The target was an HPt (histidine-containing phosphotransfer) domain-containing protein from Tindallia californiensis: MVMIDIERFMNEAEIDQETARELYGLFLDDLVQQKDSLEKQIRMKDVSEICRTVHSIKGIAGTYYACQLEKKAAFVERVILSRELFPADQCDALLEEIIKTIHDTKMIMER

The starting binder was a nanobody of 121 residues: QVQLVESGGGLVQAGGSLRLSCAASGFTFSNVDNHWYRQAPGKEREWVAAIYPVSGSTHYADSVKGRFTISRDNAKNTVYLQMNSLKPEDTAVYYCNVIGRDGFGPLFSYWGQGTQVTVSS

Modelled complex:
Amino acid sequence: MVMIDIERFMNEAEIDQETARELYGLFLDDLVQQKDSLEKQIRMKDVSEICRTVHSIKGIAGTYYACQLEKKAAFVERVILSRELFPADQCDALLEEIIKTIHDTKMIMER
Amino acid sequence: QVQLVESGGGLVQAGGSLRLSCAASGFTFSNVDNHWYRQAPGKEREWVAAIYPVSGSTHYADSVKGRFTISRDNAKNTVYLQMNSLKPEDTAVYYCNVIGRDGFGPLFSYWGQGTQVTVSS
């Protein structure tokens, strides 16, 4: 399973490898910022802010073909919207996937 | 038809300010990453700033951090680059770029035609 499909990103956006690496560096920085925000929102149990941050993570993960992160964020969003409860276990699982995606993005940037 | 139109470039003295605009049409503006790039004569294109959809998170190249501010206005489908404390090395053609997906479709990337910024000493 491809964790981050940079080849697909490059082909569909019609951009070269150097530009794609630059953009994935920005994606990495954004994920770090959103992870920090999400951690705070989870501590505060601020469900509306969690939902907004999760929605944002789903969108950017989809754009950069971080497929596992996109799937996990979509799942958490659906749980929030359908259950109207604070989804602690699902939020923890999403944080773990964000950490994995940050790691995988760093590995792409080091190639 | 997709359009990105930059404006607001011009000639300014060092230490001055300019505000660039990038007006977008022909795609779903709310879901795209917005970027500014610049290219000086004889040099490679350089990434300058980014703003991401929904979160509004902003990112800057080290060379402009603290001087430039990217922002977006979803009601006007417009991205701005506020450039303060301008230096002669900021002289370049500035391009806006969007990257995103429209629902289930493939990724798209669009570029504007550019606007010239000239900073005199």

Numbering runs sequentially along each chain, without an antibody scheme. All structures and outcomes were computed, and none was checked by experiment.

The site was mostly helical. The binder's CDR2 lay against target Leu26, Asp30, Ser56 and Ile60, while CDR1 reached target Tyr64. CDR3 covered target Phe9, Glu12, Ala13 and the stretch around Thr63.

Design 1 made the edits Asp33Ile and Ser57Val, and came out far behind the start in the prediction. Binder Asp33 had hydrogen-bonded to target Tyr64, and binder Ser57 to target Asp30. The isoleucine packed against target Ile60 and Tyr64, but the valine only grazed the surface, so the new packing may not have repaid the lost bonds.

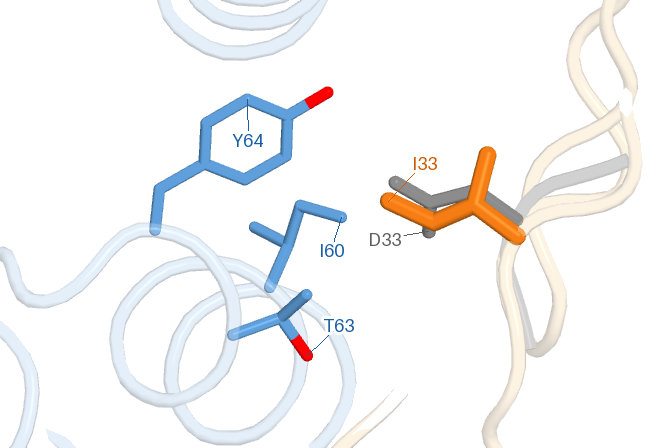
Asp33Ile, with the old side chain in gray, the new in orange, and target Ile60, Thr63 and Tyr64 in blue. Dashes in these pictures mark polar contacts in a single prediction; the text goes by what most predictions agree on, which may be fewer bonds.

Design 2, Ser55Asp with Ser57Gln, was predicted to destabilize the complex severely. The binder could not be placed reliably, leaving its new contacts unknown. Both serines had sat beside target Asp30, where an added aspartate could have met charge repulsion.

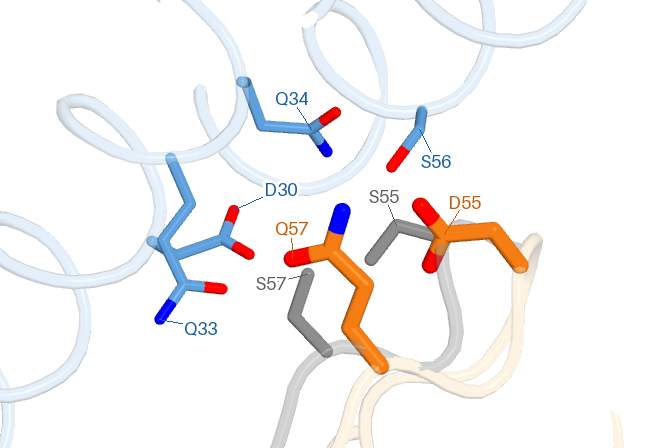
Ser55Asp and Ser57Gln near target Asp30, Gln33, Gln34 and Ser56.

Design 3 combined Pro53Gln, Ser55Tyr, Arg101Tyr and Leu107Thr, and was computed to be highly unfavorable. Binder Arg101 had bonded to the backbone of target Gly62, and binder Leu107 had covered target Phe9, Glu12, Ala13 and Thr63. Disturbing both may explain why no dependable binding mode emerged.

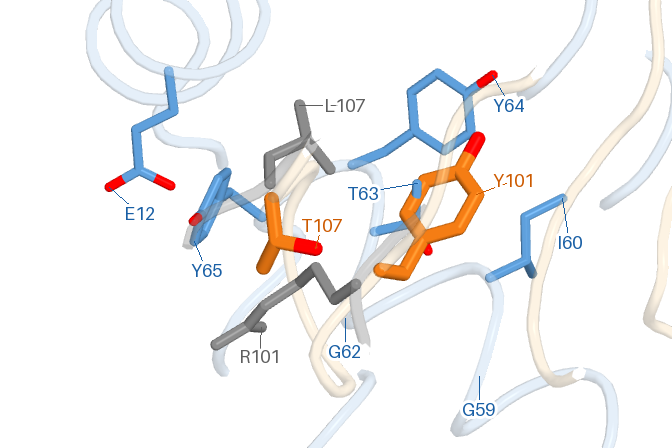
Arg101Tyr and Leu107Thr, overlaid on the starting pose, near target Glu12, Gly62, Thr63 and Tyr65.

Design 4 carried Asp33Ile, Ser57Val, Gly103Asp and Ser109Asn, and came out ahead in the prediction. Binder Ile33 again met target Ile60 and Tyr64. Where binder Ser109 had simply rested on target Ala13, the longer asparagine also hydrogen-bonded to the backbone of target Glu12 and Ala13. The new aspartate brushed the oppositely charged target Lys58. Only these two CDR3 edits separated this design from design 1, so together they made the difference, though their shares were unresolved. With all four edits, it replaced the start as the current lead.

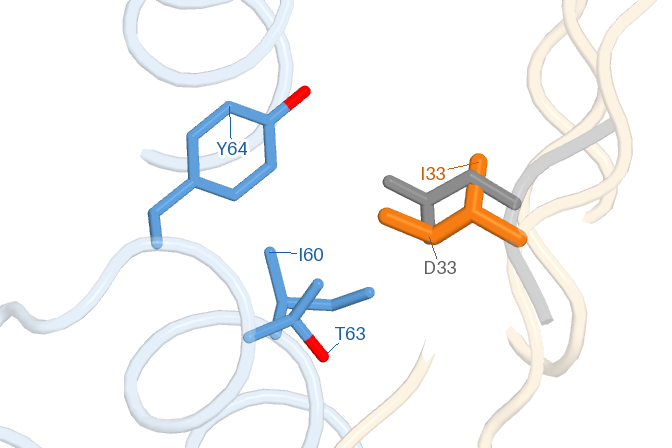
Asp33Ile beside target Ile60, Thr63 and Tyr64.

Design 5 introduced Asn34Met, Ser55Thr, Val57Ser and Asn109Ser, a set predicted to destabilize the complex relative to the current lead. Binder Ser57 gained a hydrogen bond to target Gln33, but position 55 exchanged its bond to target Asp30 for packing against target Gln34. Binder Ser109 lacked the asparagine's backbone bonds, and these losses plausibly outweighed the gain.

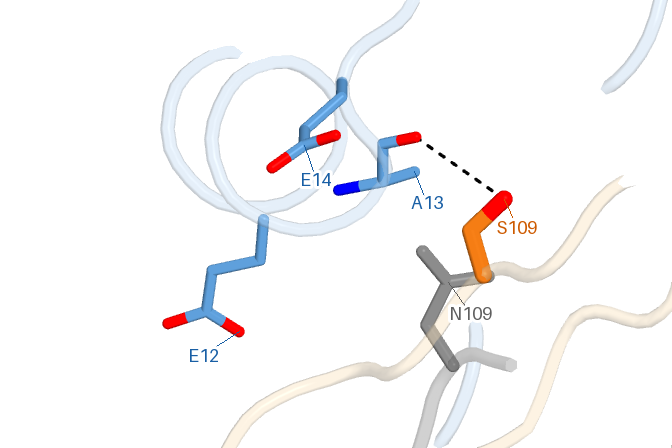
Asn109Ser beside target Glu12, Ala13 and Glu14.

Design 6, with Arg101Ile and Leu107Tyr, fell far behind in the prediction and found no reliable placement. In the current lead, binder Arg101 bonded to target Gly62 and Thr63 and formed a salt bridge with target Glu70. Isoleucine could supply neither the charge nor the reach, and tyrosine may have crowded the leucine's space.

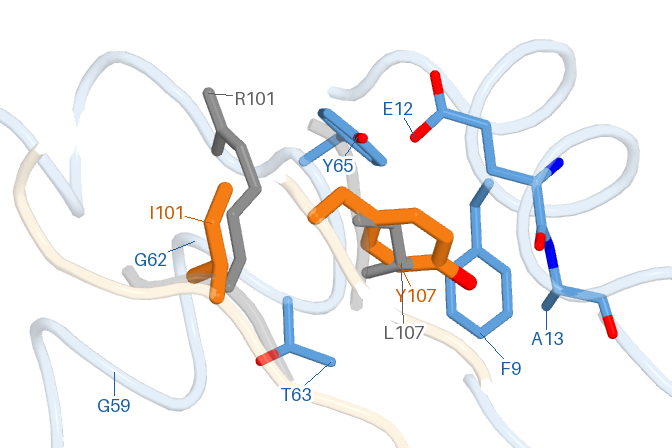
Arg101Ile and Leu107Tyr, overlaid on the earlier pose, near target Glu12, Gly62, Thr63 and Tyr65.

Design 7 paired Ile33Met with Gly100Leu and was computed to be strongly unfavorable, with its binding geometry uncertain. Binder Gly100 had lain just against target Thr63, perhaps leaving little room for a side chain. Flexible methionine may also have fitted target Ile60 and Tyr64 less snugly than isoleucine.

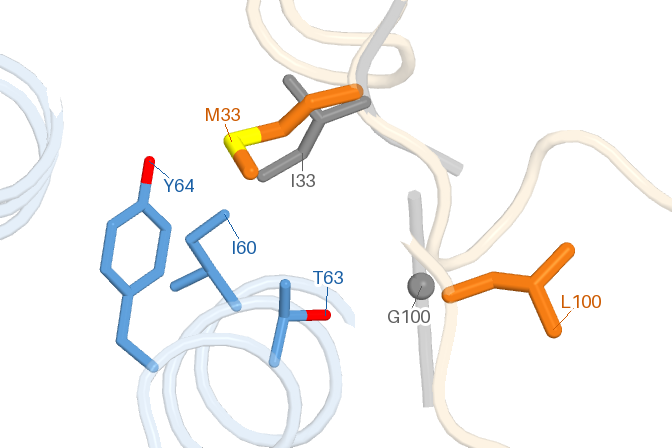
Ile33Met and Gly100Leu near target Ile60, Thr63 and Tyr64.

In design 8, Asn31Leu, His59Val, Ile99Leu and Asn109Arg were predicted to destabilize the complex greatly. They altered the residues that packed against target Leu26, Phe9 and Thr63, along with the amide that held the backbone of target Glu12 and Ala13. Without a trustworthy structure, the damage could not be traced further.

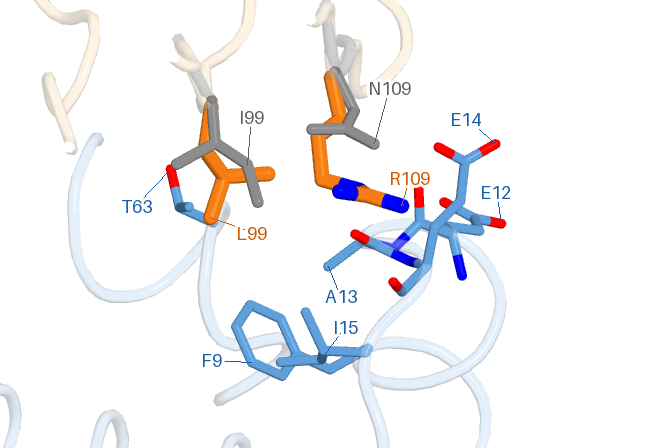
Asn109Arg and Ile99Leu, overlaid on the earlier pose, near target Phe9, Glu12, Ala13 and Thr63.

Design 9 brought together Tyr52Arg, Pro53Tyr, Leu107Ser and Asn109Lys, and the prediction put it far behind. The arginine formed a salt bridge with target Asp30, and the lysine another with target Glu14. However, binder Tyr52's bond to target Tyr64, the proline's packing against target Ile60, much of the leucine's packing and the asparagine's backbone bonds all disappeared. Surface charge pairs, which compete with water, were apparently a poor substitute for that close fit.

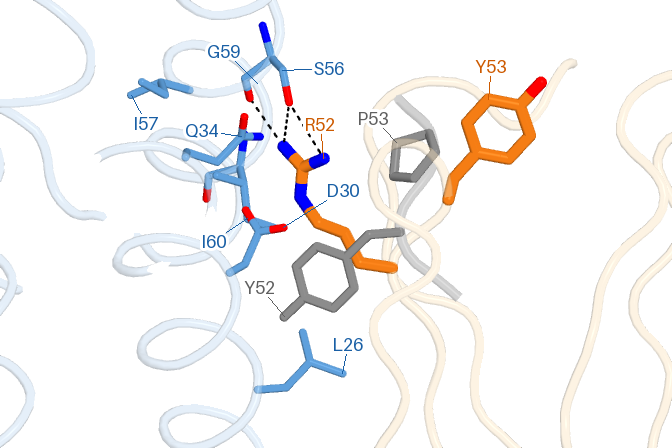
Tyr52Arg and Pro53Tyr near target Leu26, Asp30, Ser56 and Ile60.

Design 10, Val54Gln with His59Pro, was computed to be unfavorable. The glutamine kept contact with target Ser56 and exchanged target Arg52 for His55. The proline still touched target Leu26, but binder Trp47 lost its packing against target Glu22 and Leu23. Proline often distorts a strand, which might have shifted the neighboring framework.

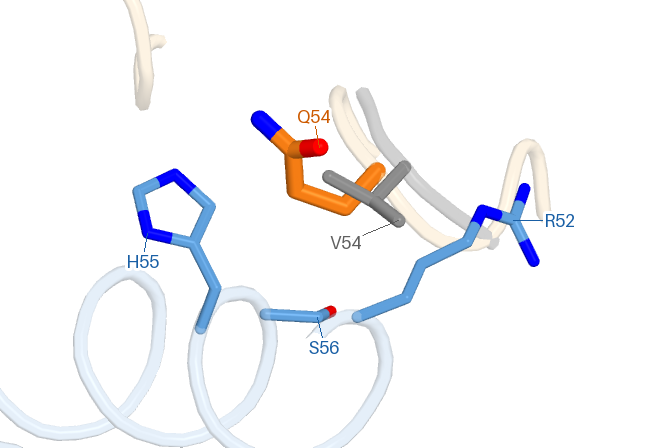
Val54Gln beside target Arg52, His55 and Ser56.

Design 11 contained Ile33Arg, Tyr52Phe, Gly100Ala and Arg101Tyr, and was predicted to destabilize the complex sharply. No convincing arrangement was found. Phenylalanine lacked the hydroxyl that had bonded to target Tyr64, and the new tyrosine could not form a salt bridge with target Glu70. The arginine also put a charge where isoleucine had met the nonpolar target Ile60. Any of these could have contributed.

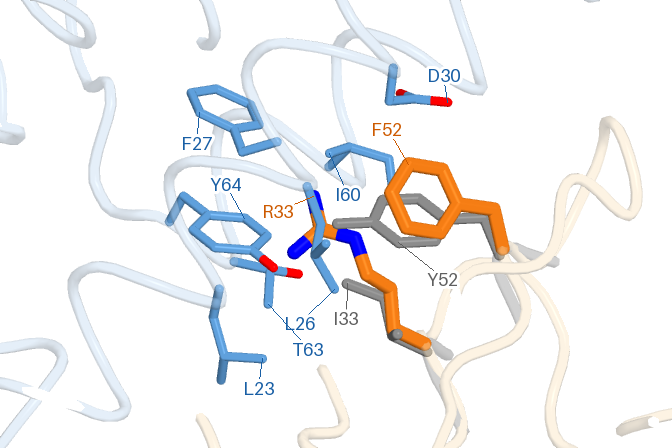
Tyr52Phe and Ile33Arg, overlaid on the earlier pose, near target Leu26, Asp30, Ile60 and Tyr64.

With Val57Arg, His59Trp, Pro106Leu and Asn109Tyr, design 12 came out far behind in the prediction, and its position on the target was unresolved. Every edit added bulk. Crowding near target Leu26 and loss of the amide bonds to target Glu12 and Ala13 were both possible causes.

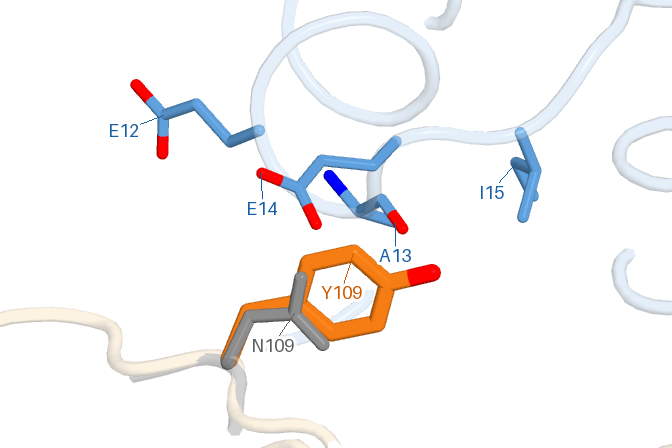
Asn109Tyr, overlaid on the earlier pose, beside target Glu12, Ala13, Glu14 and Ile15.

Design 13 made the edits Asn31Thr and Val54Ile, which were computed to be unfavorable. The threonine lost the asparagine's light touch on target His55, Ser56 and Gly59, while the isoleucine kept target Ser56 but left target Arg52. Binder Phe104 also lost contact with target Ala74, suggesting thinner packing overall.

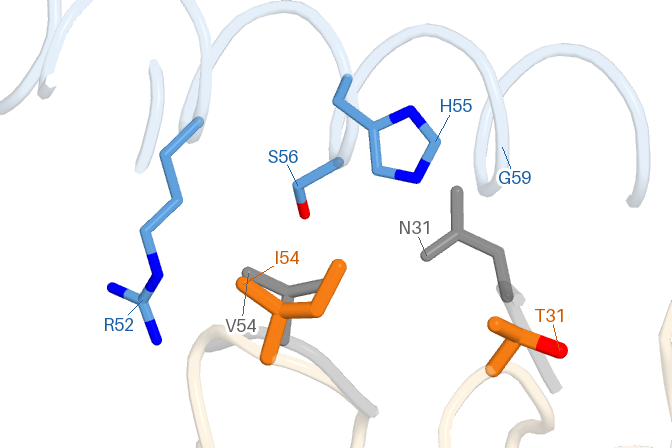
Val54Ile and Asn31Thr near target Arg52, His55, Ser56 and Gly59.

Design 14, Val32Phe with Asp102Val, was predicted to stabilize the complex. Neither position made lasting contact with the target before or after, and binder Leu107 lost its backbone hydrogen bonds to target Glu12 and Tyr65. The contacts therefore did not explain the gain. Both edits passed into the current lead.

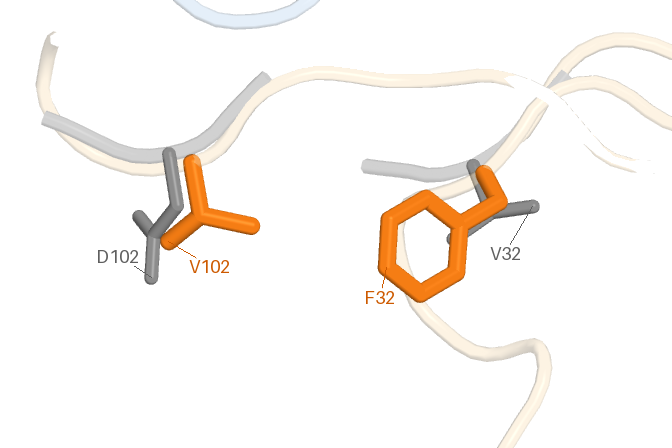
Val32Phe and Asp102Val, with no target residue near enough to draw.

Design 15 combined Val54Ser, Ile99Leu and Phe108Tyr, and came out behind in the prediction. The smaller serine lost target Arg52, the leucine moved from target Ala13 to Phe9 and Thr63, and position 108 stayed out of steady contact. Binder Ile33 and Trp47 also lost packing against target Ile60 and Leu23 respectively, suggesting a loosened hydrophobic center.

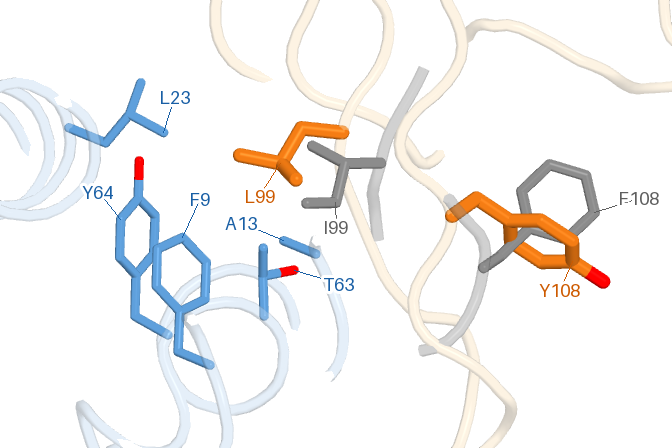
Ile99Leu and Phe108Tyr with target Phe9, Ala13, Leu23, Thr63 and Tyr64.

In design 16, Phe29Ile, Val54Tyr and Leu107Thr were computed to be favorable. The tyrosine lay against target His55 and Ser56, where valine had met target Arg52 and Ser56. The threonine gave up packing against target Ala13 and Thr63, kept target Glu12 and hydrogen-bonded to target Tyr65. Binder Asn109 gained a bond to target Glu14, while position 29 remained off the interface. The added bonds and aromatic surface may have helped, but no edit was isolated, and Leu107Thr had also appeared in design 3. All three joined the current lead.

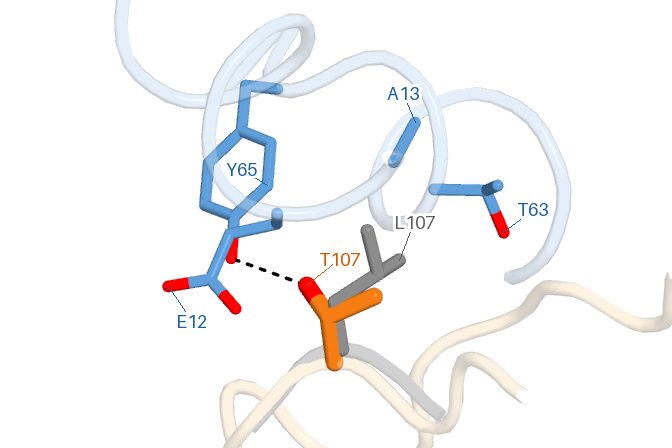
Leu107Thr beside target Glu12, Ala13, Thr63 and Tyr65.

Design 17 introduced Tyr54Ser, Gly100Ser, Arg101Ile and Asp103Asn, and was predicted to destabilize the complex severely, leaving no credible binding mode. In the current lead, binder Arg101 and Asp103 formed salt bridges with target Glu70 and Lys58 respectively. Removing both charges, along with the ring against target His55, probably cost too much support.

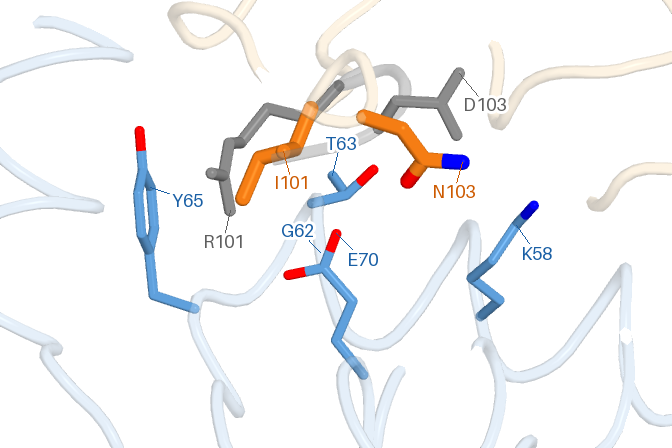
Arg101Ile and Asp103Asn near target Lys58, Gly62, Tyr65 and Glu70.

Design 18 carried Tyr52Asn, Pro53Met, Gly100Ala and Asn109Asp, and landed far behind in the prediction. Binder Asn52 bonded to target Asp30 but lost target Ile60 and Tyr64, while the methionine spread over target Gly59, Ile60 and Thr63. The alanine only skimmed target Thr63. Binder Asp109 placed a negative charge beside target Glu14, likely turning a hydrogen bond into repulsion.

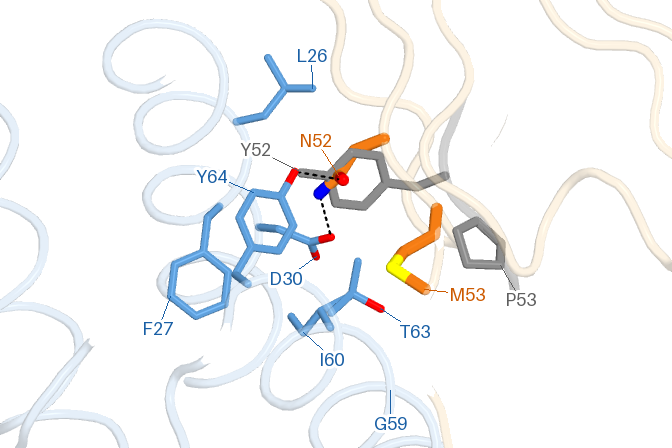
Tyr52Asn and Pro53Met near target Leu26, Asp30, Ile60 and Tyr64.

The best overall was design 16, far ahead of the start in the prediction. It carried Phe29Ile, Val32Phe, Asp33Ile, Val54Tyr, Ser57Val, Asp102Val, Gly103Asp, Leu107Thr and Ser109Asn.

Its sequence was: QVQLVESGGGLVQAGGSLRLSCAASGFTISNFINHWYRQAPGKEREWVAAIYPYSGVTHYADSVKGRFTISRDNAKNTVYLQMNSLKPEDTAVYYCNVIGRVDFGPTFNYWGQGTQVTVSS

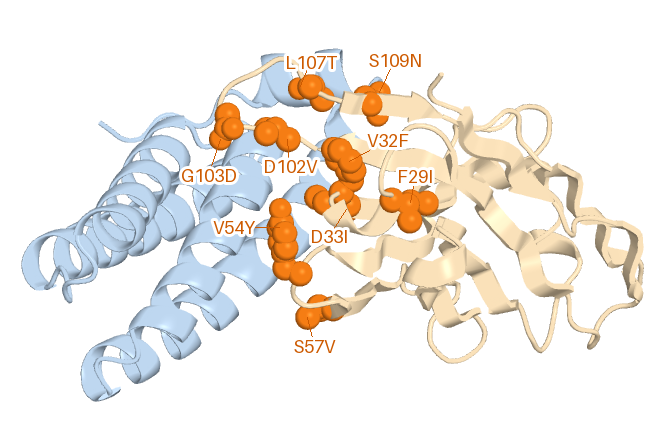
The whole final complex, with the target in pale blue, the binder in pale orange and side chains that differ from the start as orange spheres.

The predictions favored a binder with a snug hydrophobic center: Ile33, Tyr52 and Pro53 against target Ile60, that tyrosine's hydroxyl at target Tyr64, and Trp47 and His59 over target Leu26. At the edge, they favored the design with tyrosine at binder position 54 and threonine at 107.

In CDR3 they favored well-placed polar groups. Binder position 101 suited a long, positive arginine reaching target Gly62 and Glu70, and 103 an acid facing target Lys58. Binder position 109 suited a small neutral amide that could bond along target Glu12 to Glu14.

The predictions argued against replacing binder Tyr52, Pro53, His59 or Arg101, adding a side chain at Gly100, or putting charge or bulk at 109. They also disfavored giving up close packing to gain salt bridges. Because edits always came in groups, each of these preferences remained an inference from recurring patterns.